# A minibinder for a bacterial flavodoxin family protein

The binder covers a surface made of a helix, nearby loops and strand residues, where nonpolar side chains lie among charged ones. The target is a bacterial flavodoxin family protein, possibly one domain of it, and the binder is an 87-residue helical miniprotein.

Target sequence: MKILGIACSPRKNKTTAAAVKAALAAAKDAAPGVKTQLIELAGLDVKGCVACGKCMKKPECAHKDDFMKVLVPALMDPDLAGVIVGSPVYFQGMTWLAKIFFDRAVLLRRNGFILRDKVAGAISVGNARNGGQELTLQAMHAAMLCQDMIVVSDGRPSAHLGGTLINTKNSIEGDDMGLATARGTGARVAQVAAMIQASRA

Starting binder: GEDDEEDDKELEKVIRRFLRRANKKFSKGASKKKDKKIAKLLKRKWRRTKKYGQTVARFAQWLDVIVDSLDKKQYDKFLDYLEDDDN

Folding the sequences together gives this model.
């Protein structure tokens, strides 16, 4: 089964990508046969939804961009069992890139709730402890629930809203508490995905 | 439980449709050898994923997106993805 990480920072290979990678590594270690994939939105051609309605009956979009060419094939992959979405805190919320992702993902809901019962975990990186990470996580959870996904915590011992990390000089390596929450989120996504798989066998 | 014989018949139809559409869009002509190889890889993918609550209808939607959305270079990468034994 596959766990997909999506890093929604406009900065490629920085703290958000590092946090999502840490969660994916923990997911891979949490259950046998877990595969991981990372998609960074940085550098992709992803346009905002224009509410045209073309996706109402088929998984088609007016935009012929990287959302359709990269994200939709990965999200519709029959191996997909869970999704981890990471965003930096931009003004107490998710990035415009994360919002584009969630808005455009309505295509999946409209075409049979493709993400229904997939496990979802959220990760946010701020510039300070208590720096808007929780508000960002809650906004992402709301969008995930509208896909009928199973949203998880960052697991024990913290068991809060997901990954909450601090960017210090373009690094999360000194944030042991934050890294534990990112790893816990990844592990929890894989564990719950494995429980769902076992219930269907 | 699902009727596996009925799913197998429907899966064969889905794979034939996919190969016709993919060959029209990405190839200048069909190859029986290449088509048989891709069909084997798609059947392998189906067998490995049907236990995740996958339906033949959902599998068909995925393949339709592959043909509709990808260019030739991306389609070749998709075939490499299918050939990877971990997928």
């Amino acid at each position: 089964m596959k766990i997909l990480g999506i890093a929604c920072s406009p900065r490629k290979n920085k703290t958000t990508a590092a946090a999502v990678k840490a969660a994916l590594a923990a997911a891979k270690d949490a259950a046998p046969g877990v595969k991981t994939q990372l998609i960074e939105l940085a550098g992709l051609d992803v346009k905002g939804c224009v509410a045209c309605g073309k996706c109402m009956k088929k998984p088609e979009c007016a935009h012929k961009d990287d959302f359709m060419k990269v994200l939709v094939p990965a999200l519709m992959d029959p191996d997909l069992a869970g999704v981890i979405v990471g965003s930096p805190v931009y003004f107490q919320g998710m990035t415009w890139l994360a919002k584009i992702f969630f808005d455009r993902a309505v295509l999946l809901r409209r075409n049979g709730f493709i993400l229904r019962d997939k496990v979802a975990g959220a990760i946010s990186v701020g510039n300070a402890r208590n720096g808007g990470q929780e508000l960002t996580l809650q906004a992402m959870h709301a969008a995930m629930l509208c896909q009928d996904m199973i949203v998880v915590s960052d697991g024990r011992p913290s068991a809060h809203l997901g990954g909450t990390l601090i960017n210090t000089k373009n690094s999360i390596e000194g944030d042991d508490m934050g890294l534990a929450t990112a790893r816990g989120t990844g592990a929890r996504v894989a564990q719950v995905a494995a429980m769902i798989q076992a219930s269907r066998a | 439980g699902e009727d596996d014989e009925e799913d197998d018949k429907e899966l064969e139809k889905v794979i034939r449709r996919f190969l016709r559409r993919a060959n029209k869009k990405f190839s200048k002509g069909a190859s029986k050898k290449k088509d048989k190889k891709i069909a084997k890889l798609l059947k392998r993918k189906w067998r490995r994923t049907k236990k995740y609550g996958q339906t033949v209808a959902r599998f068909a939607q995925w393949l339709d997106v592959i043909v509709d959305s990808l260019d030739k270079k991306q389609y070749d990468k998709f075939l490499d993805y299918l050939e990877d034994d971990d997928n």

All structures and outcomes here come from computational prediction, with no laboratory measurement behind them.

In the starting model, the binder's third helix lies against the target's Met68, Val72, Pro73 and Met76, while its second helix meets the target's Asp77–Pro78–Asp79 loop. Each trial alters the parent, meaning the best design so far. Substitutions always refer to the binder.

## Trial 1: Trp62→His

What happens with a smaller ring in the third helix?

Prediction: The substitution strongly destabilizes the complex, and the parent stays. Trp62 hydrogen-bonds to the backbone of the target's Pro73 and rests against its Met76, Asp77 and Pro78. The histidine variant cannot be placed reliably, so its contacts are unknown. The smaller, more polar ring probably cannot replace tryptophan's broad surface and hydrogen bond together.

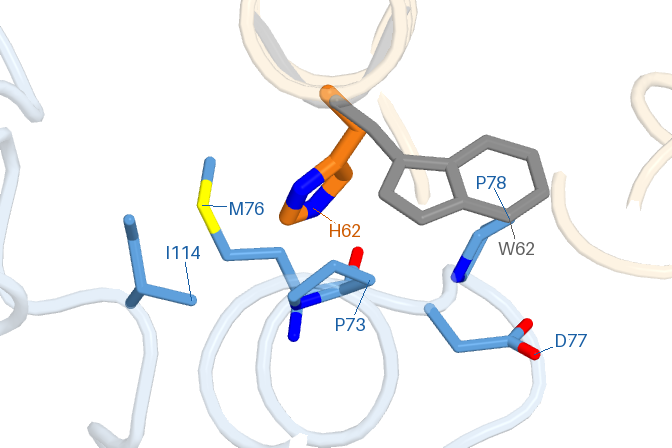
Trp62→His, laid onto the parent's pose near the target's Pro73, Met76, Asp77 and Pro78, with the old side chain gray, the new one orange and target residues blue. Dashes in these pictures mark polar contacts in a single prediction; the text goes by what most predictions agree on, which may be fewer bonds.

## Trial 2: Tyr81→Gln

How does glutamine compare with tyrosine in the fourth helix?

Prediction: Binding is stronger, and this variant becomes the parent. Tyr81 lies against the target's Asp77 and hydrogen-bonds to it, whereas glutamine only grazes the target's Lys2. Elsewhere, the binder's Arg48 and Asp85 gain salt bridges to the target's Asp79 and Lys2, respectively. A backbone hydrogen bond to the target's Lys35 shifts from binder Asp86 to Asp84, and binder Gln61 loses its bond to target Asn111. Removing the ring may let the helices settle into better charge pairing.

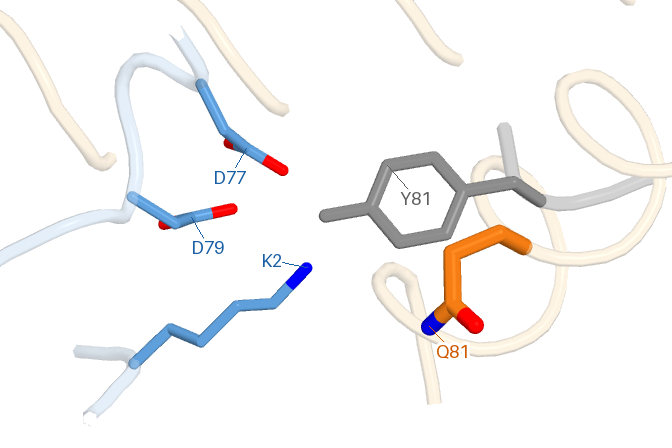
Tyr81→Gln, with the target's Lys2, Asp77 and Asp79.

## Trial 3: Arg58→His + Phe59→Met

What follows from changing these neighbors in the third helix?

Prediction: Binding is essentially unchanged, and the parent is kept. Arg58 hydrogen-bonds to the backbone of the target's Gly112, while histidine leans on its Ile114 instead. Methionine has less contact with the target's Pro78 than Phe59 does, and binder Gln61 regains its bond to target Asn111. Gains and losses may cancel.

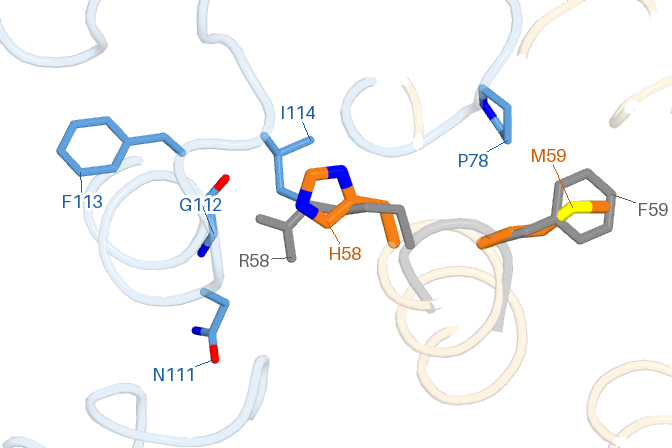
Arg58→His + Phe59→Met, with the target's Pro78, Gly112 and Ile114.

## Trial 4: Gln74→His

What does a ring do beside the target's Lys69?

Prediction: The substitution stabilizes the complex and is carried forward. Both side chains, in the fourth helix, lie against that lysine, but now the binder's Asp71 also forms a salt bridge with it. Binder Arg58 gains contact with target Ile114, and binder Gln61 bonds to the backbone of target Asn111. The flat ring may help position the lysine for its acidic partner.

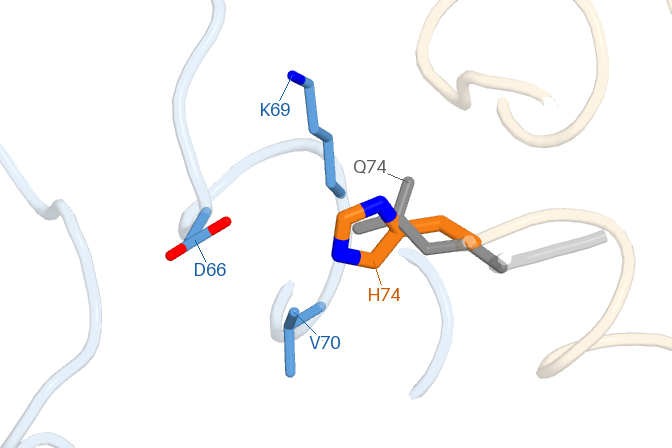
Gln74→His, with the target's Asp66, Lys69 and Val70.

## Trial 5: Ser69→Leu

How does a larger, nonpolar residue fare at this third-helix position?

Prediction: Binding is weaker, so serine stays. Ser69 touches the target's Met68, and leucine additionally reaches its Val72. The binder's Asn87, however, loses a backbone hydrogen bond to the target's Lys35. The extra bulk may shift the helix where it lies close to the target.

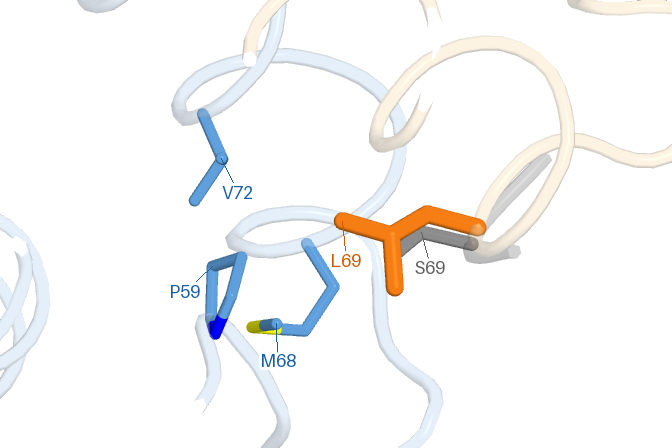
Ser69→Leu, with the target's Pro59, Met68 and Val72.

## Trial 6: Leu70→Phe

What is the effect of an aromatic residue in the loop after the third helix?

Prediction: The change is unfavorable and is dropped. Phenylalanine keeps leucine's contact with the target's Lys69 and extends to its Pro73. Meanwhile, binder Ile66 leaves Pro73, binder Lys45 packs less against target Asp79, and the bond from binder Asn87 to target Lys35 disappears. A rigid ring may be hard to accommodate here.

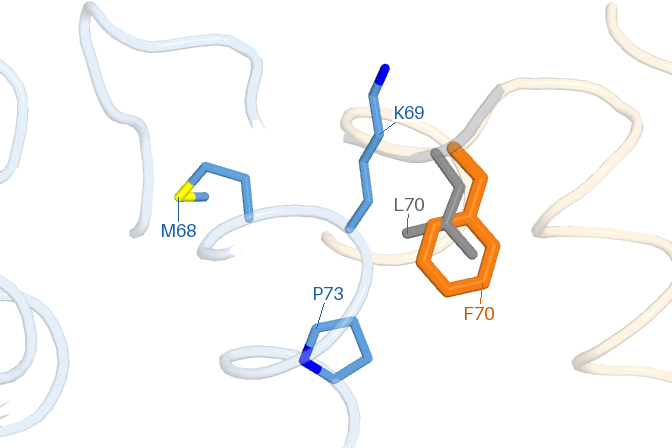
Leu70→Phe, with the target's Met68, Lys69 and Pro73.

## Trial 7: Thr49→Glu

What does a negative charge do in the second helix?

Prediction: Binding is much weaker, and Thr49 is retained. Both residues sit against the target's Pro78 and Asp79, but glutamate brings its charge close to that aspartate. The salt bridges from binder Arg48 to Asp79 and from binder Asp85 to target Lys2 are lost, and Arg48 ends up near the target's positive Lys35. Repulsion from the acidic loop is the likely cause.

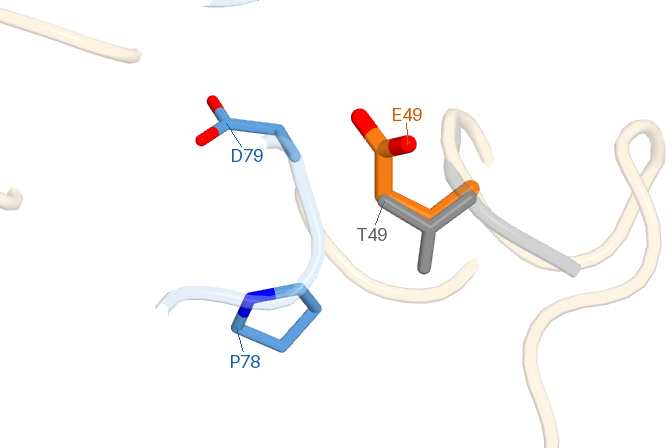
Thr49→Glu, with the target's Pro78 and Asp79.

## Trial 8: Asp85→Thr + Asp86→Thr

What happens when these acids near the binder's C-terminus become neutral?

Prediction: Stability is about the same, and the parent stands. Thr85 keeps the backbone hydrogen bond to the target's Lys35, but loses both the salt bridge to its Lys2 and the like-charge approach to its Asp77. Those effects may offset each other. Position 86 only brushes Lys35 either way, and binder Asn87 loses its bond to that residue.

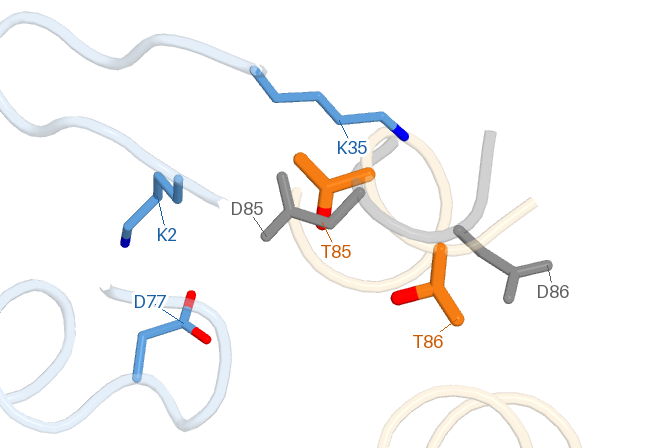
Asp85→Thr + Asp86→Thr, with the target's Lys2, Lys35 and Asp77.

## Trial 9: Asp85→Gly

And if this side chain is removed altogether?

Prediction: There is no appreciable change, so Asp85 stays. Glycine gives up the salt bridge to the target's Lys2, the bond to its Lys35 and the proximity to its Asp77, leaving only faint contact with Lys35. Binder Asn87 again loses its bond, while binder Asp71 gains packing against target Lys69. This end of the binder appears to contribute little overall.

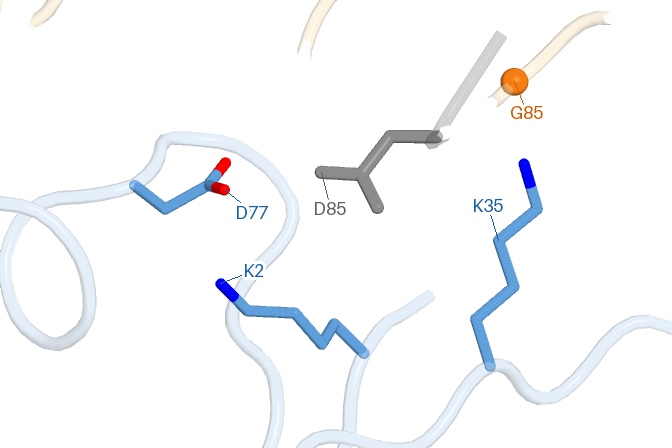
Asp85→Gly, with the target's Lys2, Lys35 and Asp77.

## Trial 10: Arg58→Ile

How does a branched, nonpolar residue compare with this arginine?

Prediction: The substitution is neutral and is not adopted. In the current parent, Arg58 lies against the target's Ile114 and hydrogen-bonds to its backbone. Isoleucine instead meets the target's Pro78, which binder Lys45 no longer touches. Together with the histidine variant, this suggests that arginine's bond is dispensable.

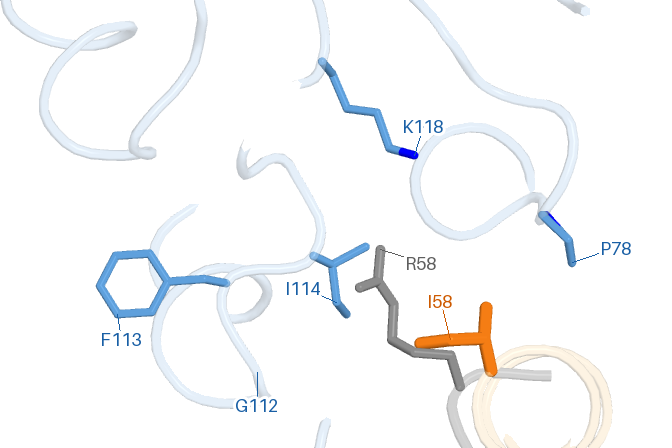
Arg58→Ile, with the target's Pro78, Gly112 and Ile114.

## Trial 11: Ser69→Ile

What happens with a side chain that branches close to the backbone?

Prediction: Isoleucine destabilizes the complex, leaving the parent in place. It keeps serine's contact with the target's Met68 and adds the target's Lys69, while binder Lys45 comes off target Pro78. Like leucine, it touches more and fares worse, suggesting limited room at this position.

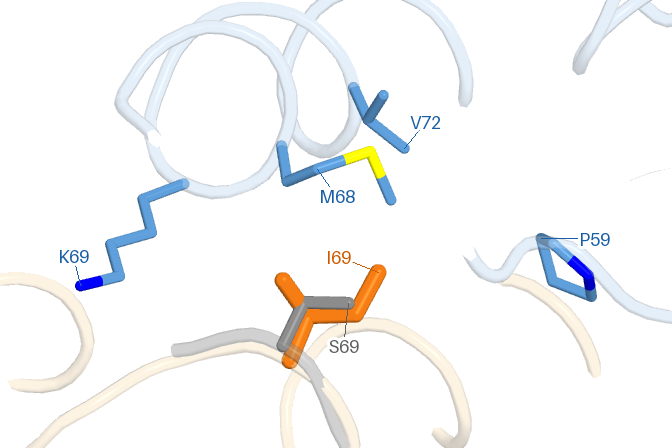
Ser69→Ile, with the target's Met68, Lys69 and Val72.

## Trial 12: Asp71→Trp

How does a large ring compare with an acid in this loop?

Prediction: The exchange is highly unfavorable, and Asp71 remains. Tryptophan rests against the target's Lys69 but cannot form aspartate's salt bridge with it. Losing that pairing probably explains much of the result, although the bulky ring may also suit the loop poorly.

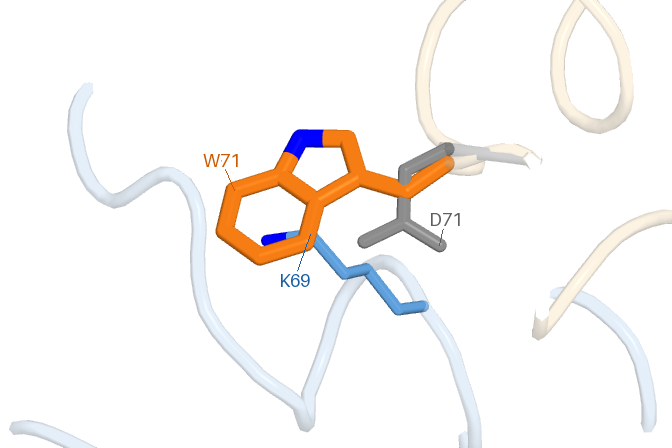
Asp71→Trp, with the target's Lys69.

## Trial 13: Gln61→Met + Leu70→Met

What do methionines do in the third helix and the loop that follows?

Prediction: Binding is stronger, and both substitutions enter the parent. Met61 gives up glutamine's hydrogen bond to the backbone of the target's Asn111, keeps contact with its Met76 and adds its Pro59. At binder position 70, contact shifts from the target's Lys69 to its Pro73. The binder's Trp62 and Val65 also close against Pro73 as Ile66 leaves it. Flexible, nonpolar chains may fit this patch more snugly, but neither substitution is tried alone, so the credit belongs to the pair.

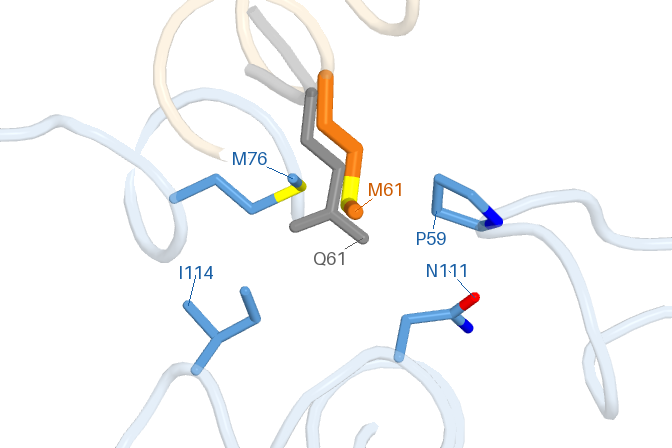
Gln61→Met, with the target's Pro59, Met76 and Asn111.

## Trial 14: Ser27→Lys + Tyr52→His

What comes of changing the first helix along with the loop after the second?

Prediction: Binding is comparable, and neither substitution is kept. Position 27 has no lasting contact with the target as serine or lysine. Tyr52 lies against the target's Gln197 and Arg200. Histidine stays on Gln197, hydrogen-bonds to its backbone and trades Arg200 for the target's Ala201, apparently an even exchange.

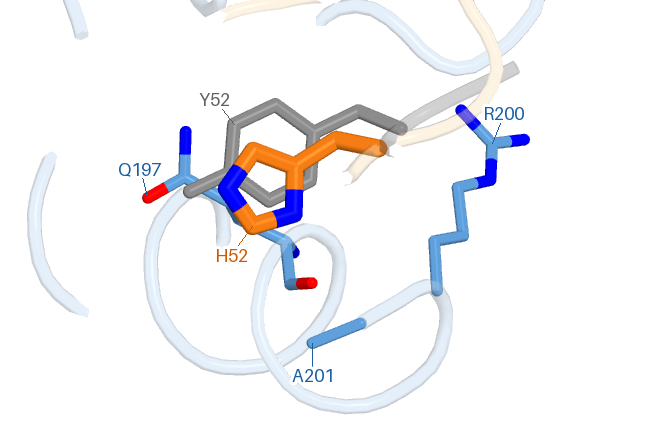
Tyr52→His, with the target's Gln197, Arg200 and Ala201.

## Trial 15: Asp7→Ala + Tyr52→His

What if the same histidine accompanies the removal of a first-helix charge?

Prediction: The complex is about as stable as before, so the parent carries on. Neither Asp7 nor alanine engages the target steadily. His52 again bonds to the target's Gln197 and touches its Ala201 in place of its Arg200.

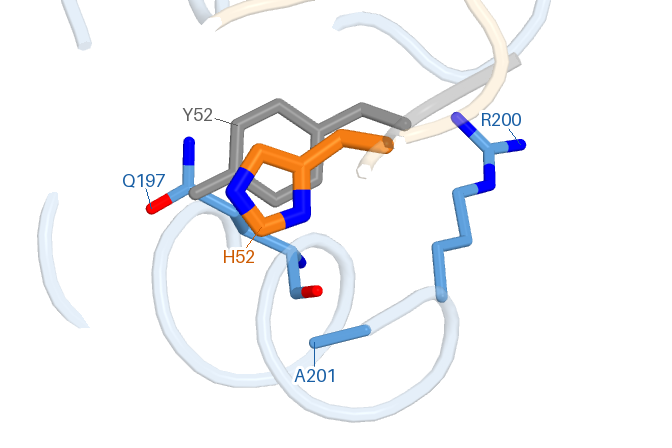
Tyr52→His, with the target's Gln197, Arg200 and Ala201.

## Trial 16: Tyr52→His

What does this histidine do alone?

Prediction: It makes no real difference, and tyrosine stays. His52 contacts the target's Gln197 and bonds to its backbone, but leaves its Arg200, while binder Asp85 packs less against target Lys2. The new hydrogen bond may just compensate for the smaller ring.

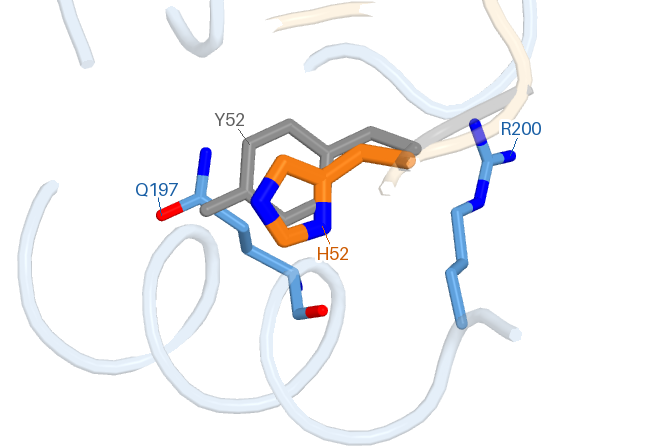
Tyr52→His, with the target's Gln197 and Arg200.

## Trial 17: Ala39→Leu + Tyr52→His

How does the histidine fare alongside a larger residue in the second helix?

Prediction: Binding stays level, and the parent is unchanged. Position 39 makes no consistent target contact with either side chain. His52 bonds to the target's Gln197 and exchanges its Arg200 for its Ala201. Since histidine alone is neutral, leucine appears to add nothing.

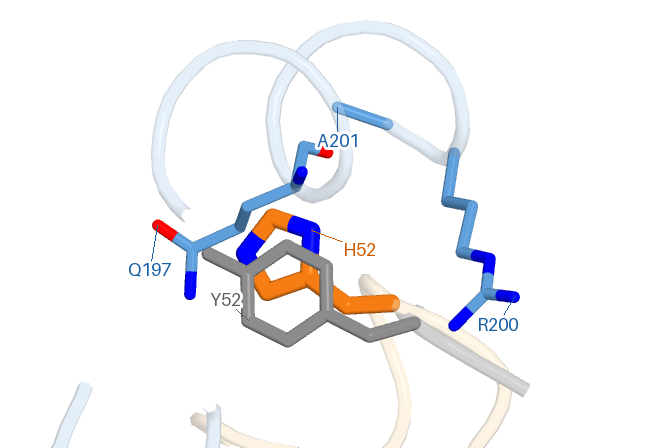
Tyr52→His, with the target's Gln197, Arg200 and Ala201.

## The resulting design

The best design comes from trial 13 and carries Gln61→Met + Leu70→Met + Gln74→His + Tyr81→Gln. Its predicted binding is much stronger than that of the starting binder, and its interface is modelled with confidence.

Final binder: GEDDEEDDKELEKVIRRFLRRANKKFSKGASKKKDKKIAKLLKRKWRRTKKYGQTVARFAMWLDVIVDSMDKKHYDKFLDQLEDDDN

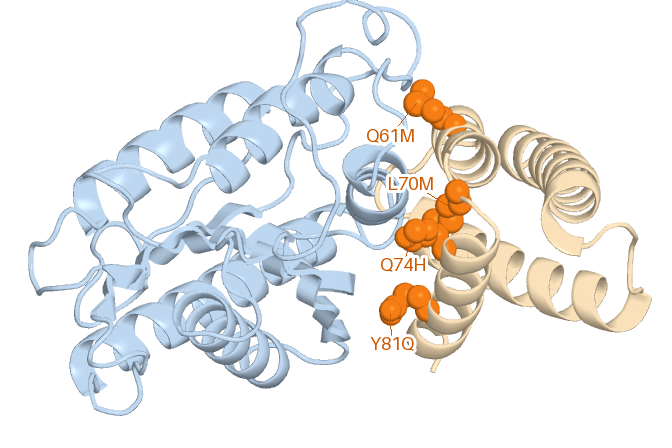
The whole final complex, with the target pale blue, the binder pale orange and side chains that differ from the start as orange spheres.

## What this target wants from a binder

The predictions favor a nonpolar center over the target's Pro59, Pro73, Met76 and Pro78. Binder Trp62 supplies a broad ring and a hydrogen bond there, supported by Val65 and by Met61 and Met70 as a pair. Nearby, they favor a small serine at binder position 69 over leucine or isoleucine, and disfavor phenylalanine at 70 and histidine at 62.

Around that center, they favor complementary charges. The target's Asp77–Pro78–Asp79 loop pairs with binder Lys45 and Arg48 and with a neutral Thr49, where an acid is best avoided. The target's Lys69 is best served by binder Asp71, with His74 alongside, and tryptophan is a poor replacement for that acid. At binder position 81, glutamine is preferred to tyrosine, probably through indirect effects.

Binder positions 52, 58, 59, 85 and 86 tolerate the alternatives tried, as do 7, 27 and 39 away from the interface. Extra contact alone is no guide to stronger predicted binding: the favored designs preserve the central tryptophan, the fit around it and the charge pairs on either side.